An arginine sits midway along a strand of the LPS assembly lipoprotein LptE from Aliamphritea, the target of this design exercise. That strand and a neighbouring helix form the site for a 73-residue minibinder. All structures and binding effects described here come from computation, and none has been measured in a laboratory.

Target sequence: MTHLSARTFSLHKLFAMTVMALFLSACGFQLKGIVSLDESLKLAVINKTGQGSYSVFRPLERNLEANGVKLVGNVAANYQINLLEERQERRTSTISSSNSVDEYELRTSITFEILDRNNEIVVAPQTLRLNRTYDYDANAQTASDAEESQLRTEMSERLADQIVRIYSAIKPAQ

Starting binder: QYYEYNFELIMDAALEEAKDGDYDESYEATIYLPKKYEKKLANLIKDLKEKAEKLAEENGIKIKLNFEFEDDQ

Backbone model:
């Protein structure tokens, strides 16, 4: 029964193509942030310079890898993401009438640049700073310390996200 | 041209993140440029600062854009 087999095969083929199209649409929605990462951007190195630790480093590493960037050494990399300085500060924002702290301000800043493999500037040196306040309760110090720790983590992740967005938008020279 | 596209991306990223913040938040970007370009980029810098102020006002967020000019020594 050639006609019956042809109709059944055609229906299965149409269904398979419809399912395939649905998967492609779903993948496209999830890739909207970095839809067309240039091939040269897929090989990068992160360099850390100067004093101190970089809380941005691990979030940056994870976010780049999640977006299809392979982290390699300086010789193999097409781009160098150079972390130049990071500062994390906590400052008193407000004081109660009893001279106890009511609010702290957290500040995290990252200074970075991006060079190509010829050490030419692609992204100029810049400092990104994020400031957030949170309520402090001296009667609940453990809870306030936990909130500070979570905010510091979130701020480092957000700064890393911003660096990844800047990196992904690089337009390679022709 | 290159610095203009870089700044617009930084601002867009900051705006997108700030809209989801649970706390009072402010964002600053300081871009370091060679001193020899100060006069050449003066009009671009003015335009970028105006755009940043407009975007901050339109979205109800605190964004500050700074430019520092450094000697190449």
């Amino acid at each position: 029964m050639t006609h019956l087999s042809a109709r059944t095969f055609s229906l299965h083929k149409l269904f398979a193509m419809t399912v395939m199209a649905l998967f492609l649409s779903a993948c496209g929605f999830q890739l909207k942030g970095i839809v067309s990462l240039d091939e040269s951007l897929k090989l990068a190195v992160i360099n850390k310079t100067g004093q101190g630790s970089y809380s941005v480093f691990r979030p940056l590493e994870r976010n780049l890898e999640a977006n299809g960037v392979k982290l390699v050494g300086n010789v193999a990399a097409n781009y160098q993401i150079n972390l130049l300085e990071e500062r994390q500060e906590r400052r008193t924002s407000t004081i109660s009438s009893s001279n106890s702290v009511d609010e702290y301000e957290l500040r995290t800043s990252i200074t970075f640049e991006i060079l190509d493999r010829n050490n030419e500037i692609v992204v100029a040196p810049q400092t990104l700073r994020l400031n957030r306040t949170y309520d402090y309760d001296a009667n609940a110090q453990t809870a306030s310390d936990a909130e500070e720790s979570q905010l510091r983590t979130e701020m480092s992740e957000r700064l890393a996200d911003q660096i990844v967005r800047i990196y992904s938008a690089i337009k390679p020279a022709q | 041209q290159y610095y203009e596209y870089n700044f617009e991306l930084i601002m867009d990223a900051a705006l997108e993140e700030a809209k989801d913040g649970d706390y009072d938040e402010s964002y600053e970007a300081t871009i370091y440029l060679p001193k020899k370009y100060e006069k050449k980029l003066a009009n671009l810098i003015k335009d970028l600062k105006e755009k940043a102020e407009k975007l901050a006002e339109e979205n109800g967020i605190k964004i500050k854009l700074n430019f520092e000019f450094e000697d190449d020594q």

The arginine is R129. Like it, every residue numbered above 100 belongs to the target, and lower numbers belong to the binder. The binder lays its first strand beside the target's strand and its first helix against the target's helix. Each variant is made from, and compared with, the best design so far, called the reference.

## Variant 1: position 28

What does E28M do on the binder's first strand?

Prediction: It gives a far poorer predicted binder. E28 pairs its backbone with R129, while its side chain rests against that arginine and forms a salt bridge. Methionine has the length but no charge, and the variant finds no reliable pose, which suggests the charge pairing matters.

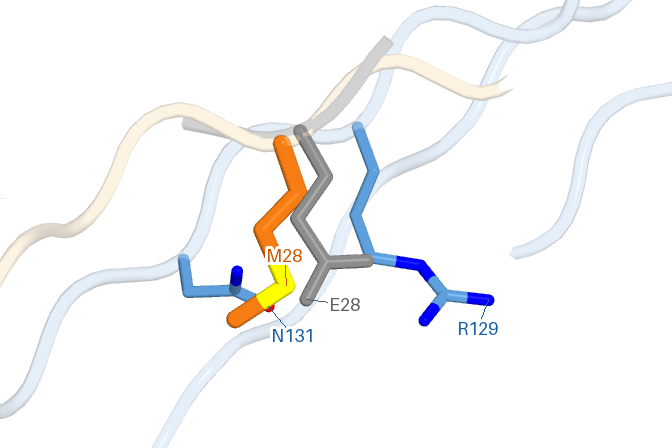
E28M beside target R129 and N131, with the old side chain gray, the new one orange and the target's residues blue. Only one of the repeated predictions is pictured each time, with dashes for its possible hydrogen bonds; the text counts only contacts that most of the models share.

## Variant 2: position 25

How does E25F, earlier on the same strand, fare?

Prediction: It comes out behind in the prediction. E25 lies against L130 and R132 and forms salt bridges with R132 and R158. Phenylalanine cannot balance those positive charges, a likely reason the binder's placement becomes uncertain.

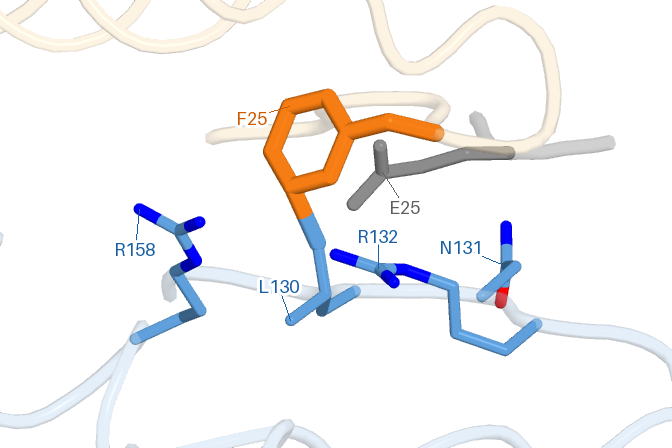
E25F with target L130, N131, R132 and R158.

## Variant 3: position 32

What follows from Y32N, near the strand's other end?

Prediction: The variant is a poorer predicted binder. Y32 makes a backbone hydrogen bond with P125, covers P125, Q126 and T127, and hydrogen-bonds to T127. Small, polar asparagine probably cannot replace the ring's broad surface, and no dependable pose emerges.

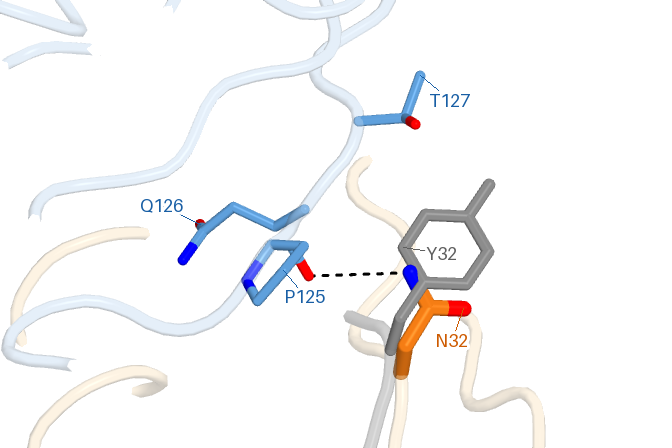
Y32N with target P125, Q126 and T127.

## Variant 4: positions 10 and 28

What happens when I10M in the helix accompanies E28W in the strand?

Prediction: The pair falls far behind in the prediction. I10 touches Q126 and I166, and E28 pairs with R129, but the variant has no convincing pose. Losing the acid again is a plausible cause, though the two mutations cannot be separated here.

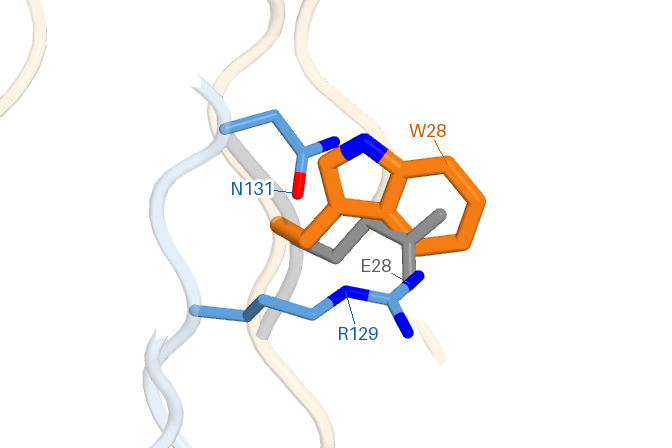
E28W with target R129 and N131.

## Variant 5: positions 17 and 29

How do E17S in the helix and A29R in the strand fare together?

Prediction: They make a poorer predicted binder. E17 forms salt bridges with R158 and R165, while A29 only grazes T127 and L128. The mutations remove an acid and add a bulky positive group near an arginine-rich surface. Either could explain why the pose is left unresolved.

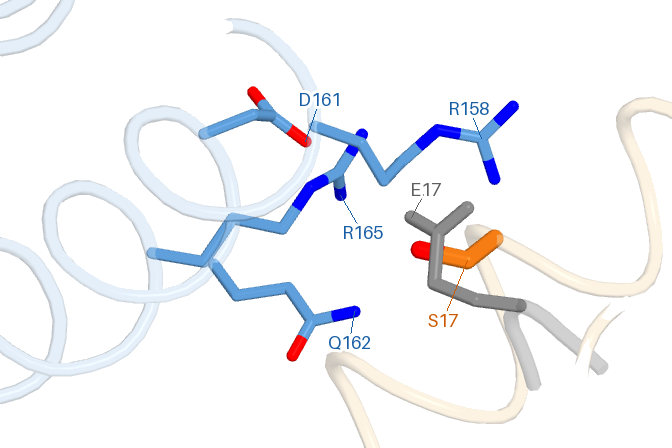
E17S with target R158, D161, Q162 and R165.

## Variant 6: positions 9 and 18

What comes of combining L9A and A18Y in the helix?

Prediction: This variant is a better predicted binder and becomes the reference, carrying both mutations forward. L9 lay against I166 and A169, whereas alanine just brushes A169. A18 hardly reached R158, and tyrosine makes no lasting target contact. E17 also loses a backbone hydrogen bond to R158. These contacts do not explain the gain, and neither mutation can be credited alone.

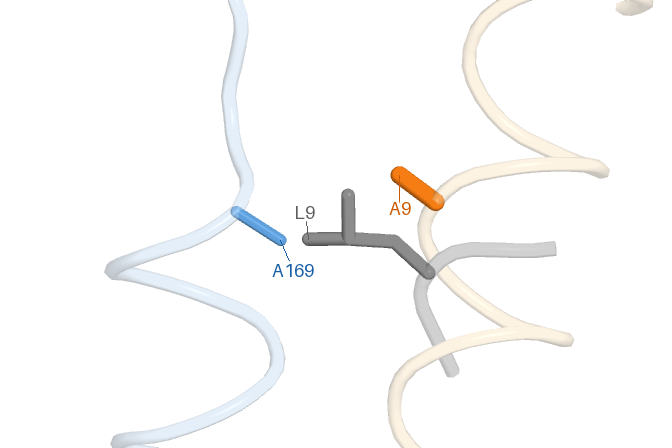
L9A with target A169.

## Variant 7: position 26

What is the effect of S26A in the strand?

Prediction: The result is a far poorer predicted binder. S26 hydrogen-bonds with N131 both backbone to backbone and through its side chain. Alanine lacks only the hydroxyl, yet the binder can no longer be placed reliably. That small polar group may help hold the strands in register.

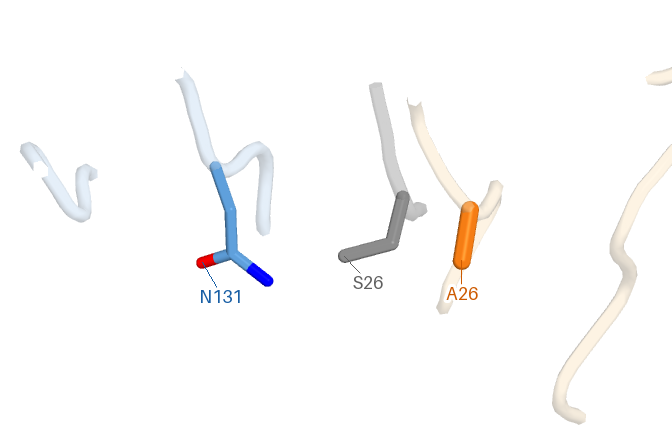
S26A with target N131.

## Variant 8: position 25

How does E25F fare with L9A and A18Y present?

Prediction: It comes out far behind in the prediction. In this reference E25 still forms salt bridges with R132 and R158, and phenylalanine again leaves the pose in doubt. The result in both backgrounds points to a preference for negative charge here.

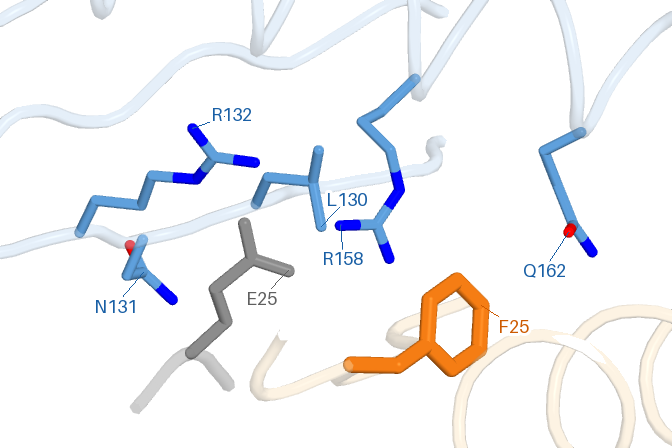
E25F with target L130, N131, R132, R158 and Q162.

## Variant 9: position 28

What does E28D, a shorter acid in the strand, do?

Prediction: It yields a much poorer predicted binder, with no trustworthy pose. Aspartate keeps the charge that E28 offers R129 but is one methylene shorter. Together with E28M, this suggests that the salt bridge needs both charge and reach.

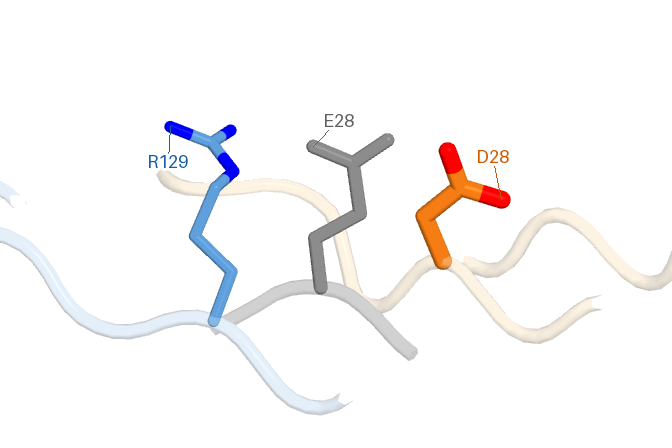
E28D with target R129.

## Variant 10: position 17

What changes with E17Q in the helix?

Prediction: It comes out about level in the prediction, and the reference stays. The salt bridge from E17 to R158 gives way to faint contacts with L130, R158 and Q162, while E28 gains packing against R129. The charge at position 17 appears dispensable in this background.

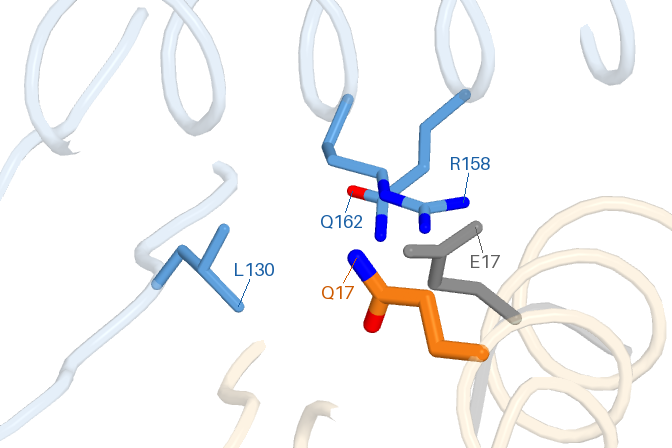
E17Q with target L130, R158 and Q162.

## Variant 11: position 13

How does A13L, in the middle of the helix, fare?

Prediction: It is a far poorer predicted binder. A13 already sits against I166 on the target's helix. Leucine probably crowds this close approach, which would explain why the variant has no settled pose.

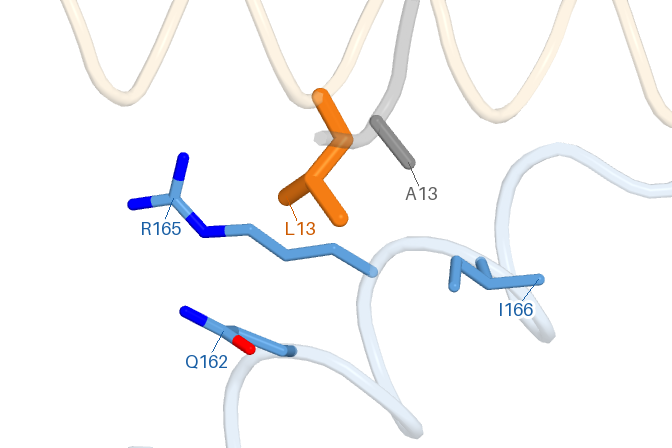
A13L with target Q162, R165 and I166.

## Variant 12: position 27

What does Y27H do in the strand?

Prediction: It ends up behind in the prediction. Y27 lies against L128, L130 and Q162 and hydrogen-bonds to Q162. Histidine keeps that bond and the L130 contact but loses the other packing. N6 gains a hydrogen bond to Q126, apparently too little to make up for the smaller, more polar ring.

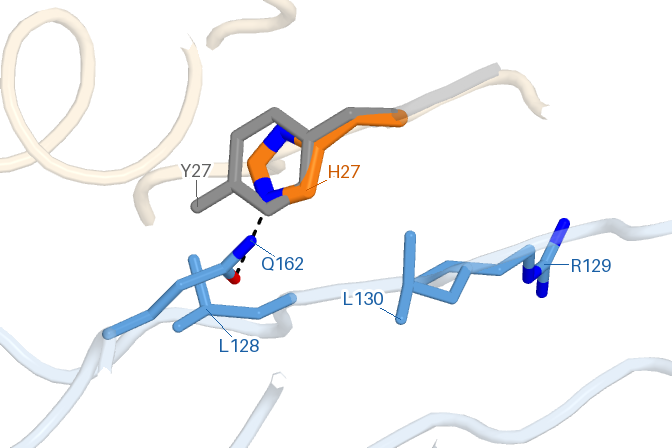
Y27H with target L128, R129, L130 and Q162.

## Variant 13: position 14

How does A14L, in the middle of the helix, fare?

Prediction: It comes out far ahead in the prediction and becomes the reference. A14 had no consistent target contact. Leucine reaches L128, Q162 and I166, probably filling a largely hydrophobic space between the target's strand and helix. The pose shifts as well: I10 gains contact with I166, and N6 settles against K171, replacing Y5 as hydrogen-bond partner to its backbone.

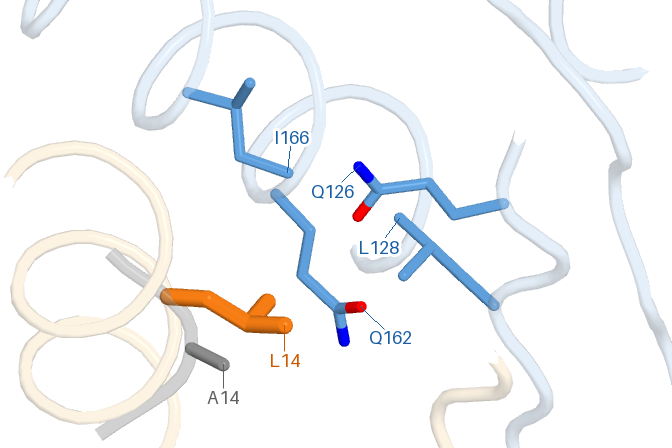
A14L with target Q126, L128, Q162 and I166.

## Variant 14: position 14

What happens with L14F at the same place?

Prediction: Phenylalanine makes a far poorer predicted binder. It keeps none of leucine's steady contacts with L128, Q162 and I166. N6 loses K171 and I10 loses I166, although E16 gains a salt bridge with R165 and Y27 gains contact with L128. The rigid ring seems too large or the wrong shape for the space.

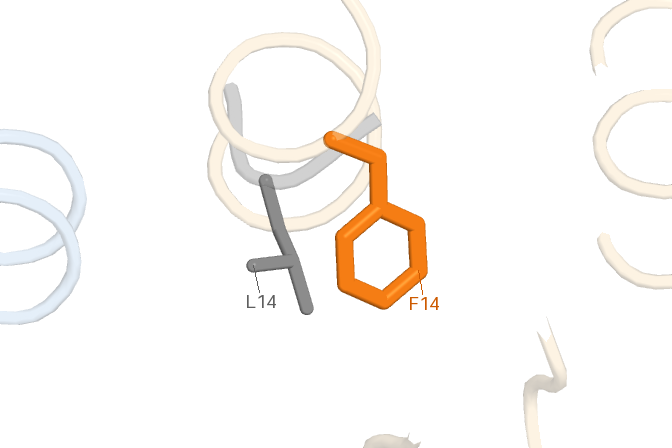
L14F, with no target residue near enough to be drawn.

## Variant 15: position 16

What is the effect of E16S in the helix?

Prediction: Predicted binding is essentially unchanged, so E16 stays. Glutamate rests against R165, and serine hydrogen-bonds to it instead. One modest contact seems to substitute for another.

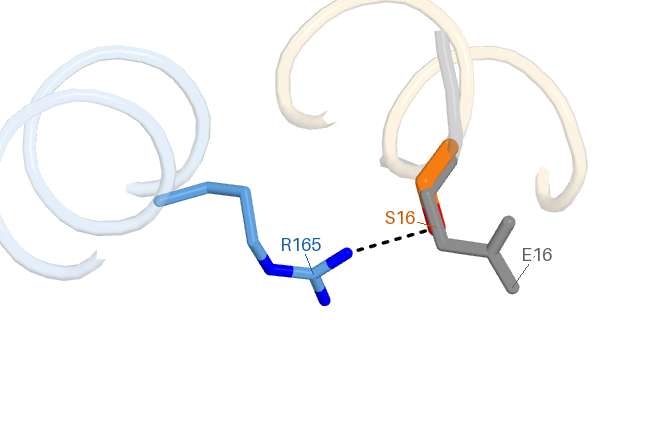
E16S with target R165.

## Variant 16: position 32

What follows from Y32F in the strand?

Prediction: The variant ties with the reference in the prediction and is not carried forward. Phenylalanine keeps the backbone hydrogen bond with P125 and the packing against P125 and Q126. Set beside Y32N, this suggests that the ring matters more than the hydroxyl.

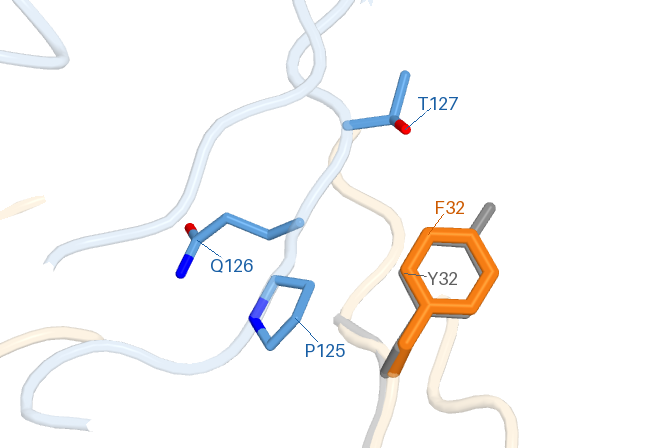
Y32F with target P125, Q126 and T127.

## Variant 17: position 10

What does I10S do in the helix?

Prediction: It is neither a better nor a poorer predicted binder to any clear degree, and the reference stands. I10 touches V123 and I166, while serine keeps only V123, and E16 loses its contact with R165. With L14 present, a large hydrophobic side chain here appears optional.

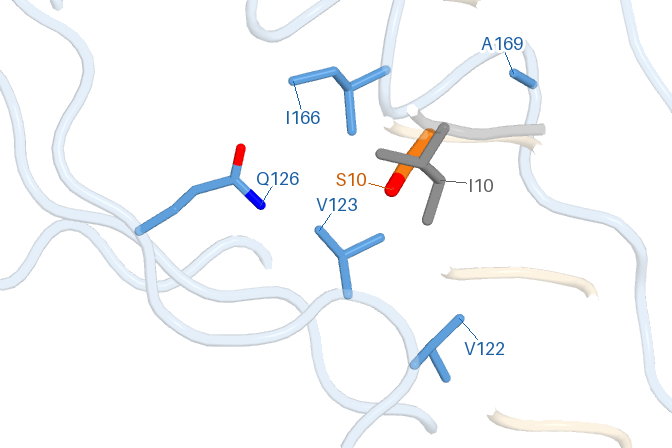
I10S with target V122, V123, Q126, I166 and A169.

## The resulting design

The best design overall is variant 13, carrying L9A, A14L and A18Y. It is a far better predicted binder than the start, and its interface is modelled with confidence.

Final sequence: QYYEYNFEAIMDALLEEYKDGDYDESYEATIYLPKKYEKKLANLIKDLKEKAEKLAEENGIKIKLNFEFEDDQ

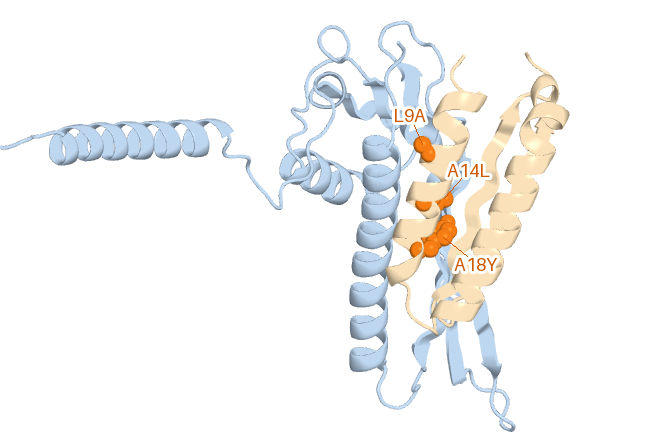
The final complex, with the target pale blue, the binder pale orange and the side chains that differ from the start as orange spheres.

## What this target wants

The predictions favor a binder strand that pairs with the target's backbone from P125 to N131 and carries closely matched side chains. These are glutamate at 25 for R132 and R158, serine at 26 for N131, and a full-length glutamate at 28 for R129. Tyrosine is preferred to histidine at 27, over L130, and either tyrosine or phenylalanine serves at 32, over P125 and Q126.

On the binder's helix, the predictions favor a small alanine at 13 beside a leucine at 14 that reaches L128, Q162 and I166. Positions 10, 16 and 17 each tolerate the neutral polar replacement tried there alone. L9A and A18Y are supported only as a pair.

The changes predicted to weaken binding, and so to be avoided, are replacing the strand's glutamates with hydrophobic residues, shortening E28, removing the hydroxyl of S26, shrinking the rings at 27 or 32, and adding bulk beyond alanine at 13 or leucine at 14.